The target is an archease domain-containing protein from Thermotogaceae: MYRELDHTADVRYEIVCDSLKCIFSDLIEIFKDHYSPVFLDECTVVEYDINKSIEDLVFDVVNDWIYMIDAKKLFPKECEVQQKLLVRFCKVQKIHGTEFKALTYHGLQIVEEKNILKLKVVFDT

The starting design is an 83-residue minibinder: SRILRIIIDSLRQAGREEAERQGDPELERVAEEAVAAVEERAGRESDSALQNIGFNRLREKAPDNPELAFAYGDVFRAEVRAQ

A model of the two together, with the target as the first chain:
Amino acid sequence: MYRELDHTADVRYEIVCDSLKCIFSDLIEIFKDHYSPVFLDECTVVEYDINKSIEDLVFDVVNDWIYMIDAKKLFPKECEVQQKLLVRFCKVQKIHGTEFKALTYHGLQIVEEKNILKLKVVFDT
Amino acid sequence: SRILRIIIDSLRQAGREEAERQGDPELERVAEEAVAAVEERAGRESDSALQNIGFNRLREKAPDNPELAFAYGDVFRAEVRAQ
């Protein structure tokens, strides 16, 4: 006899980076690792204003990525930082695994030490 | 709960403020739809999931106006910090 027990459905990461591009590139890799996307060739670029704190930016942008995947089947493939954060989204043929429901505000922390940014993120699944 | 009240109040505040700032009173109605979606799931989802339900409904009902959802996020974070 067996039974499934209740379990916490969060996943936690620490990102160590020296730039905004590095942070969002690592977040893209976290998404790719979690979802295992199969990309199609149709892509578009979305721009995000970056005139806010890194914590606030990560919260807004990552929750928008969750929305784009769920509602539009557009997956973040790569990014660049210029005057804005530019994210290339591509259509996906399929994705795998349990979705991220949200990036939680409670678990979102950033510490800067000598030009190194340490960002902790917690996803609700 | 206290976080649920903050979510609802922040949705309404962002709806009012963006409706006024953009001259689009429909944004208040969209915010009330998001409140309804959050209230429907209250008690069955974590606080973080409820916050995201609010965000997603704003994006879904105002897809050409992501500023509404981002304003909600700004108000929510400010209210959590003030508490």
């Amino acid at each position: 006899m067996y039974r499934e027990l209740d379990h916490t459905a969060d996943v936690r990461y620490e990102i160590v980076c020296d730039s905004l591009k590095c942070i969002f590139s690592d977040l893209i890799e976290i998404f790719k690792d979690h979802y295992s996307p199969v990309f199609l060739d149709e892509c578009t670029v979305v721009e995000y204003d970056i005139n806010k704190s890194i914590e606030d930016l990560v919260f807004d942008v990552v929750n928008d990525w969750i929305y784009m995947i769920d509602a539009k089947k557009l997956f973040p493939k790569e990014c660049e930082v210029q005057q804005k954060l530019l994210v290339r989204f591509c259509k996906v043929q399929k994705i795998h695994g349990t979705e991220f429901k949200a990036l939680t505000y409670h678990g979102l922390q950033i510490v800067e030490e000598k030009n190194i940014l340490k960002l902790k993120v917690v996803f609700d699944t | 709960s206290r976080i649920l009240r903050i979510i609802i109040d922040s949705l309404r505040q962002a709806g009012r403020e963006e409706a006024e700032r953009q001259g689009d009173p429909e944004l208040e109605r969209v915010a009330e739809e998001a409140v309804a979606a959050v209230e429907e799931r209250a008690g069955r989802e974590s606080d973080s999931a409820l916050q995201n339900i609010g965000f997603n409904r704003l994006r879904e009902k105002a897809p050409d106006n992501p500023e509404l959802a981002f304003a909600y996020g700004d108000v929510f974070r400010a209210e959590v910090r003030a508490q």

The site centres on a helical face of the target, where the acidic D56, D60 and D64 lie among F59, N63 and Y67. It extends to the target's Y48, D124 and the stretch from K101 to Y105. The binder meets it mainly with helices 3 and 4 and the loop leading into helix 3. All structures here are predictions, and every binding outcome is inferred from them, with nothing measured. Each trial makes one substitution in the parent, the best design up to that point.

Trial 1 is S46T, in the loop before helix 3, and it comes out ahead in the prediction. Serine and threonine both hydrogen-bond to the target's D124, so the gain may come from the branched side chain steadying the loop. Farther off, binder R77 trades a salt bridge with target D60 for one with E55 and moves away from the target's positive K52. T46 is carried forward.

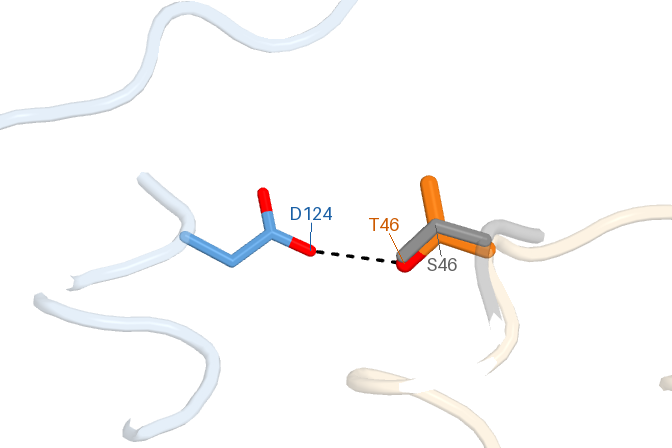
S46T beside target D124, with the old side chain in gray, the new one in orange and target residues in blue. Here and below, any dashes link polar atoms that lie close in one sampled model; some don't hold up in repeat predictions, and the text doesn't count them.

Trial 2, D74Y on helix 4, is predicted to bind better than the parent. The aspartate forms a salt bridge with the target's K52 but also sits close to its D56 and D60. Tyrosine removes that like charge and rests against D56, which apparently outweighs losing both the K52 bridge and one between binder R81 and target D56. The parent now carries S46T+D74Y.

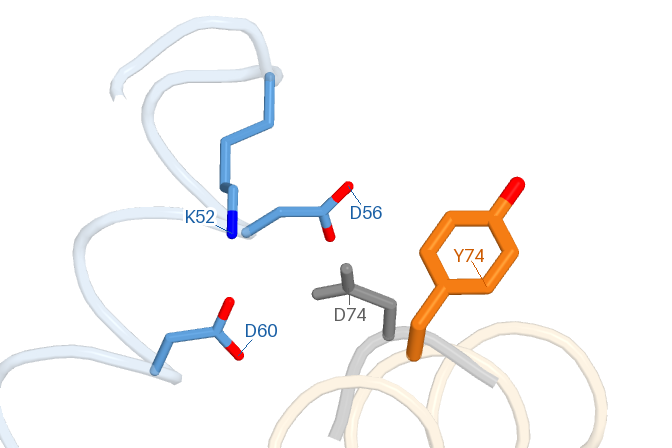
D74Y with the target's K52, D56 and D60.

In trial 3, F70K on helix 4, predicted affinity is far lower. The phenylalanine lies against the target's Y48, D60 and D64, whereas the lysine variant cannot be placed on the target with confidence. Two nearby acids might seem to invite a positive charge, but the ring's broad packing surface probably matters more.

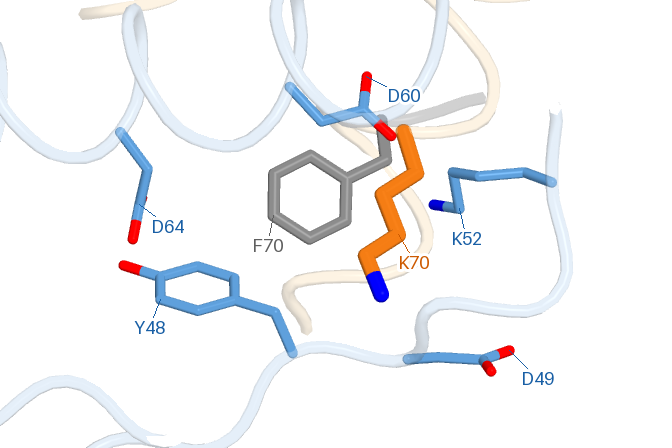
F70K overlaid on the parent's pose, with target Y48, D49, K52, D60 and D64.

Trial 4 makes R77D, also on helix 4, and falls far behind in the prediction. Arginine forms salt bridges with the target's E55 and D56 and leans on its F59. No reliable complex emerges with aspartate, which would presumably face repulsion from the same acids that attract arginine.

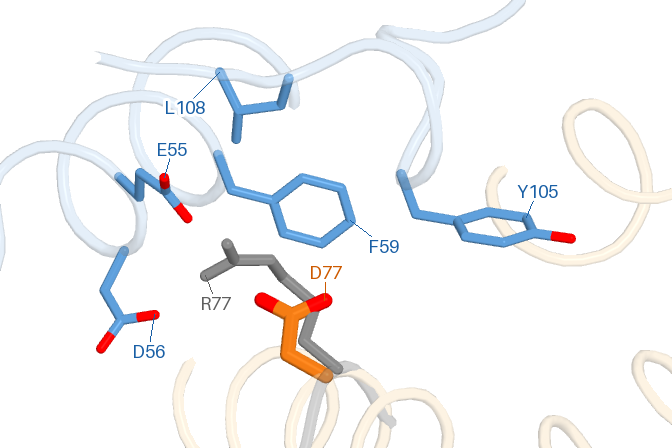
R77D superimposed on the parent's pose, with target E55, D56, F59, Y105 and L108.

With F55W on helix 3, trial 5 is predicted to bind worse. Tryptophan keeps the phenylalanine's contacts with target N63 and D64 and adds D60. However, binder F70 loses touch with target D64, and binder Y74 with target D56. The larger ring seems to find room at the expense of helix 4's packing.

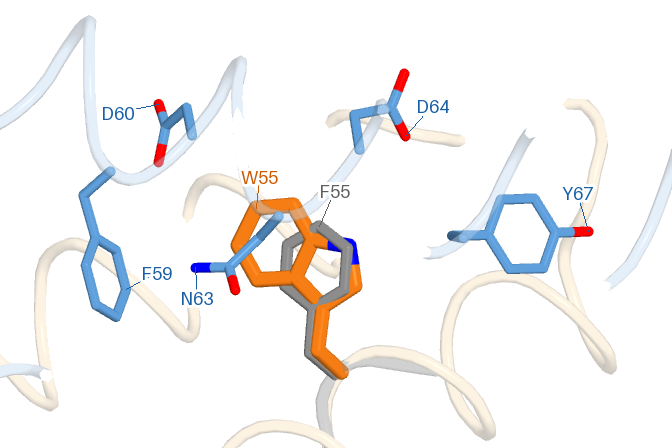
F55W among the target's F59, D60, N63, D64 and Y67.

Trial 6 places V80Y near the end of helix 4, and predicted affinity is much lower. Valine sits against target Y105, while tyrosine reaches H106 instead. New contacts form at binder positions 45, 46 and 52, but binder I3, Q51 and N52 lose their packing against target Y105, F59 and A102, respectively. Such scattered changes suggest that the extra bulk shifts how the binder sits.

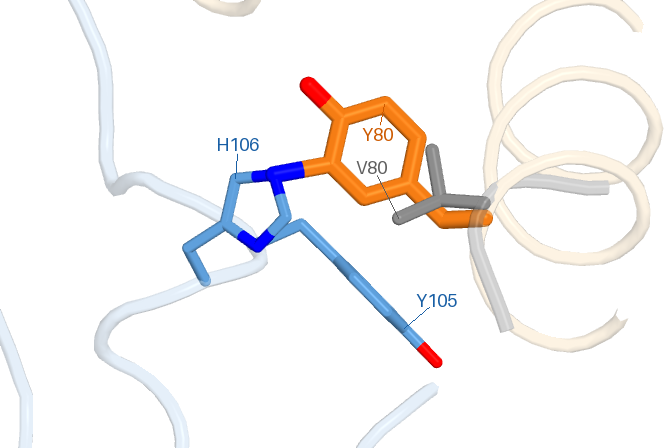
V80Y next to target Y105 and H106.

T46R, in trial 7, comes out well behind in the prediction. The parent's threonine hydrogen-bonds to target D124, and although arginine could in principle pair with that acid, the variant has no dependable bound arrangement. With serine and threonine both accommodated, this loop position appears to suit a short hydroxyl side chain.

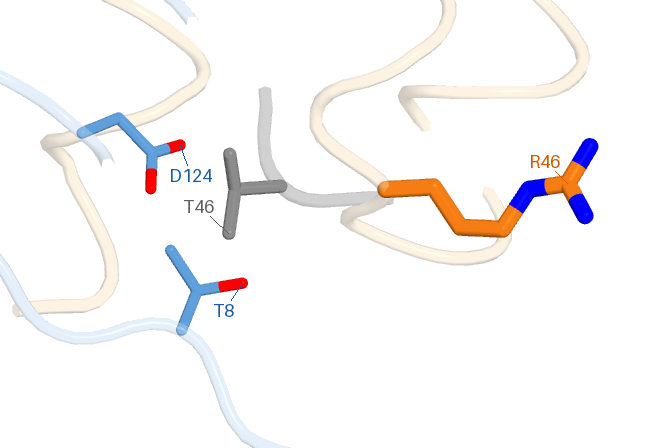
T46R laid onto the parent's pose, with target T8 and D124.

Trial 8, R77N, is predicted to bind much worse. Asparagine still touches target F59 but cannot form the salt bridges to E55 and D56. Binder R81 picks up a bridge to D56, while binder Y74 loses its contact there. Taken with R77D, this suggests that avoiding repulsion is not enough, and that arginine's positive charge, its reach or both are needed.

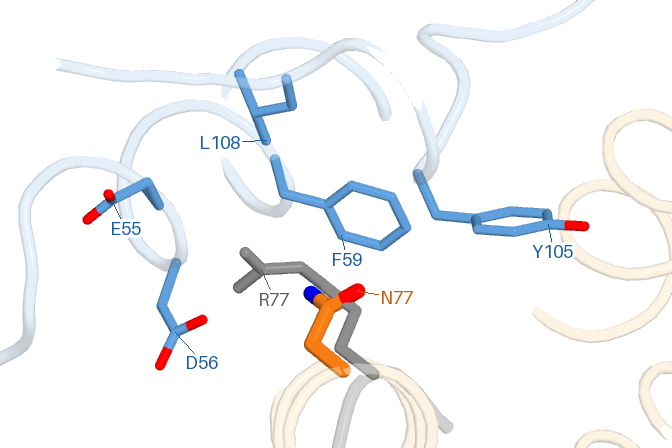
R77N with the target's E55, D56, F59, Y105 and L108.

Predicted affinity is far lower for Y74M in trial 9. Tyrosine rests on target D56, but methionine finds no lasting partner. Binder R77 also loses its packing against target E55, although binder R81 regains its bridge to D56. Since methionine is neutral too, tyrosine's advantage probably owes something to the ring itself, beyond removing a negative charge.

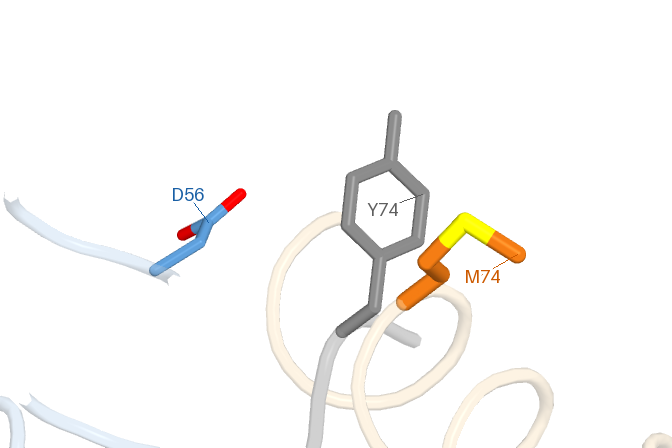
Y74M beside target D56.

Trial 10 is V80L, which comes out behind in the prediction. Leucine preserves the contact with target Y105, yet along the same helix binder Y74 and R77 lose their packing against target D56 and E55, respectively. Space looks limited here, since leucine carries a cost and the larger tyrosine a heavier one.

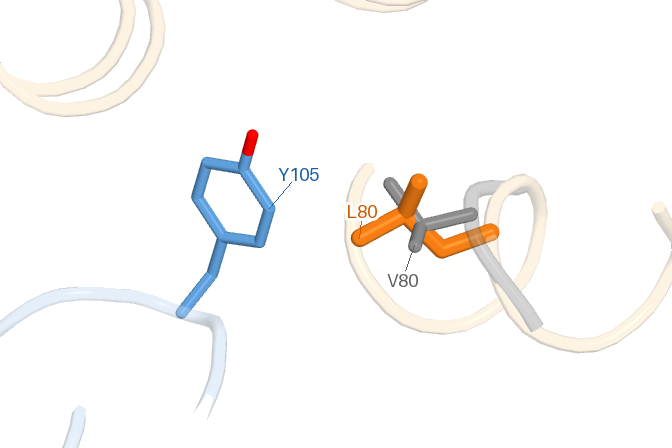
V80L against target Y105.

In trial 11, E60V on helix 3, the design is predicted to bind far worse. The binder's glutamate only grazes target Y67, yet the valine variant yields no trustworthy complex, so the contacts do not explain the result. An effect on the binder's own helix or charge balance is possible.

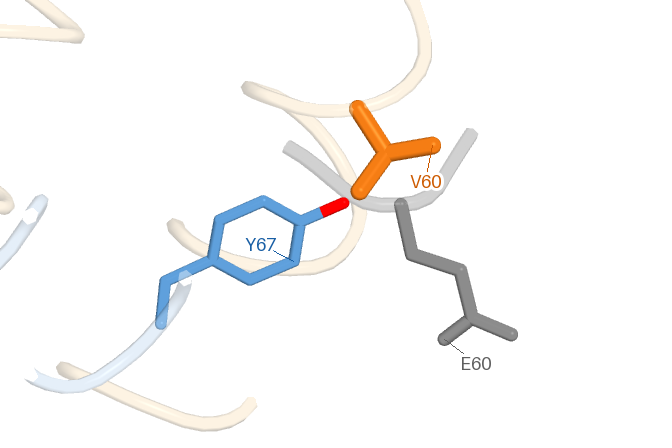
E60V overlaid on the parent's pose, near target Y67.

F70T puts trial 12 far behind the parent in the prediction. Where phenylalanine spans the target's Y48, D60 and D64, threonine leaves the binding mode uncertain. A small neutral residue fares poorly just as the long, charged lysine does, which points to loss of the aromatic ring as the shared cause.

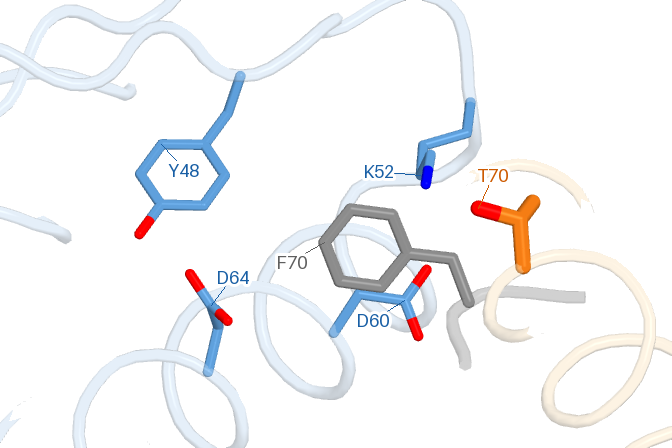
F70T with the target's Y48, K52, D60 and D64.

Trial 13 makes N52Q on helix 3, and predicted affinity is higher. Asparagine contacts target A102. Glutamine, one methylene longer, keeps that contact, packs against the target's N63 and I66, and hydrogen-bonds to the N63 backbone. Binder F55 also gains a contact with target Y67. The extra reach seems to bring the same amide chemistry up to the target helix, and the parent becomes S46T+N52Q+D74Y.

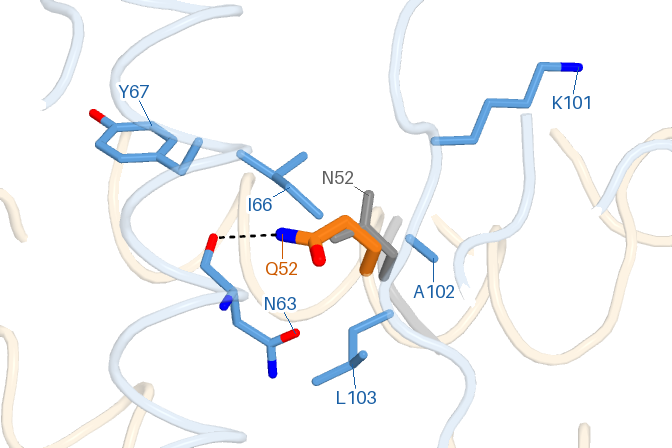
N52Q among target N63, I66, Y67, K101, A102 and L103.

Trial 14, Q51S at the adjacent position on helix 3, is predicted to bind much worse. Glutamine lies against the ring of target F59, and with serine no convincing placement is found. Serine is probably too short to cover that ring, a reminder that a polar side chain can also contribute by packing.

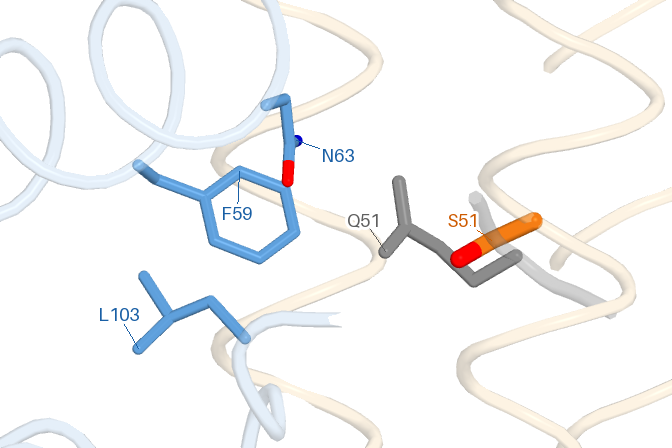
Q51S superimposed on the parent's pose, with target F59, N63 and L103.

For E60F in trial 15, predicted affinity is much lower. One might picture phenylalanine stacking on target Y67, which the glutamate merely brushes, but the variant cannot be docked reliably. Again the contacts offer no explanation, beyond the observation that two quite different hydrophobic residues both fail to stand in for glutamate.

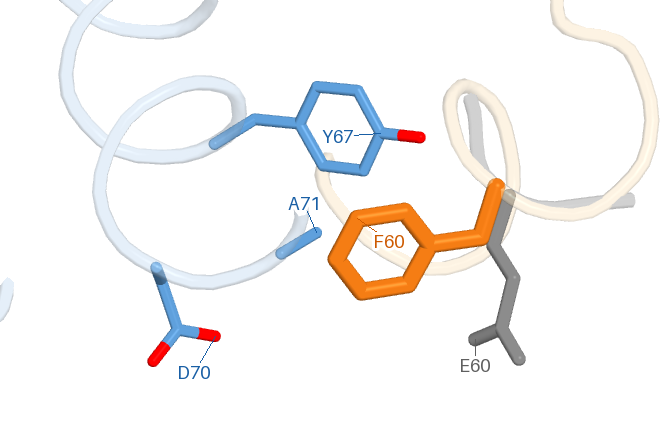
E60F laid onto the parent's pose, with target Y67, D70 and A71.

Trial 16 makes F76A on helix 4 and comes out behind in the prediction. Phenylalanine touches both F59 and Y105 of the target, whereas alanine reaches only Y105. Binder Q51 gains a contact with Y105, but binder I3 loses its own, and binder R77 no longer packs against target E55. The ring likely fills space between the two target aromatics that a methyl group leaves open.

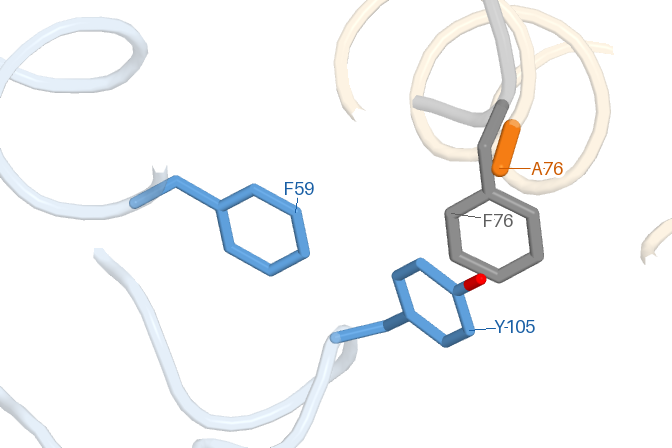
F76A with the target's F59 and Y105.

The F55K variant of trial 17 is predicted to bind far worse. In the parent, this ring lies across the target's N63, D64 and Y67, and with lysine the complex is poorly defined despite the acids nearby. Together with the milder setback from tryptophan, this suggests a preference for an aromatic ring of phenylalanine's size.

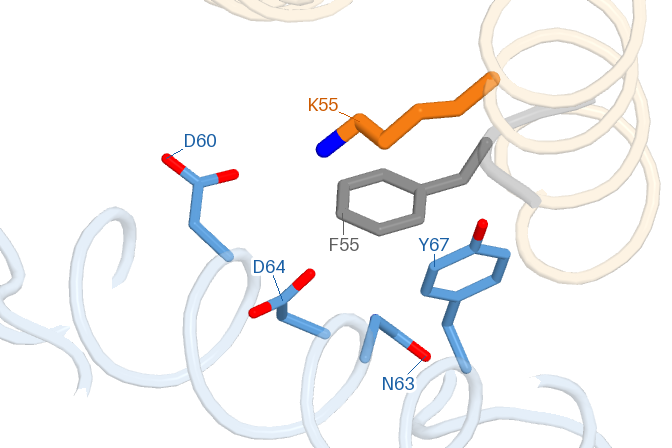
F55K among target D60, N63, D64 and Y67.

Trial 18, E60P, lands far behind in the prediction. The glutamate's only contact is a marginal one with target Y67, and the proline variant has no well-supported position on the target. Proline may distort helix 3, but valine and phenylalanine also do badly here, so the common cause is more plausibly the loss of something glutamate provides.

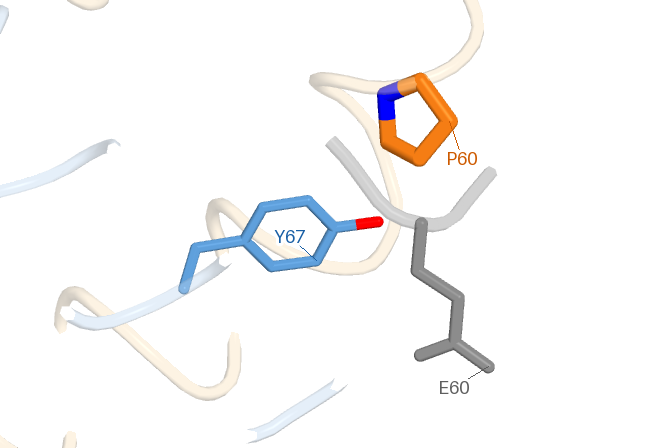
E60P overlaid on the parent's pose, beside target Y67.

In trial 19, Q51R, predicted affinity is far lower. Glutamine packs against target F59, while arginine gives no credible bound structure. Arginine has the length that serine lacks, so reach alone seems insufficient, and the position probably favors a neutral side chain of intermediate size.

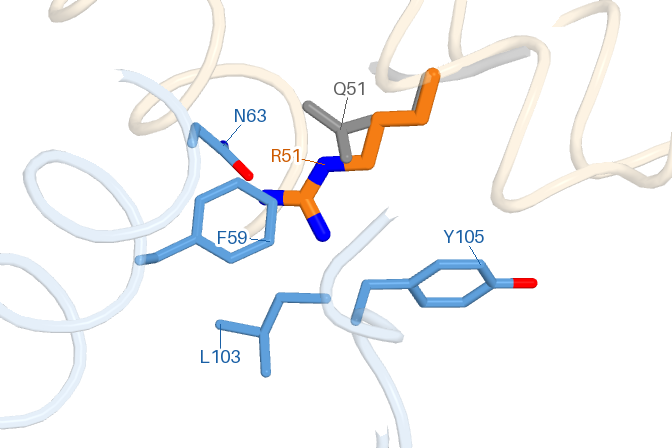
Q51R superimposed on the parent's pose, with target F59, N63, L103 and Y105.

The best design of the series is S46T+N52Q+D74Y, from trial 13. It is predicted to bind far better than the starting design, and its interface is modelled with confidence.

Its sequence is: SRILRIIIDSLRQAGREEAERQGDPELERVAEEAVAAVEERAGRETDSALQQIGFNRLREKAPDNPELAFAYGYVFRAEVRAQ

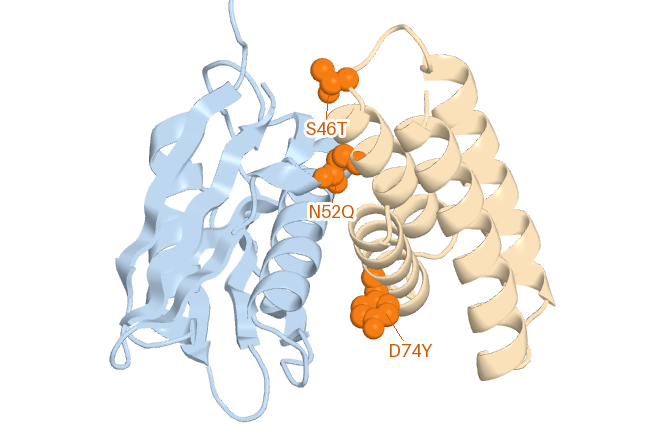
The whole final complex, with the target in pale blue, the binder in pale orange and the side chains changed by S46T+N52Q+D74Y as orange spheres.

Against this target, the predictions favor a binder that lays aromatic rings along the acidic helical face. That means phenylalanine at binder position 55 over the target's N63, D64 and Y67, phenylalanine at 70 against its Y48 and D60, and tyrosine at 74, although that ring's contact with target D56 comes and goes between models. Positive charge is favored at binder position 77, where arginine pairs with target E55 and D56. Around the target's F59 and Y105, the preferred binder residues are glutamine at 51, phenylalanine at 76 and a compact valine at 80. Two polar positions complete the interface, with threonine at 46 bonding to target D124 and glutamine at 52 reaching the backbone of target N63.

The predictions argue against trading the binder's rings at 55 or 70 for lysine simply because the target is acidic, and against aspartate at 74 or 77. They also disfavor arginine at 46 or 51, extra bulk at 55 or 80, methionine at 74, and short side chains at 51, 70, 76 or 77. Binder E60 is best left in place, since every replacement tried sharply lowers predicted affinity even though it scarcely meets the target.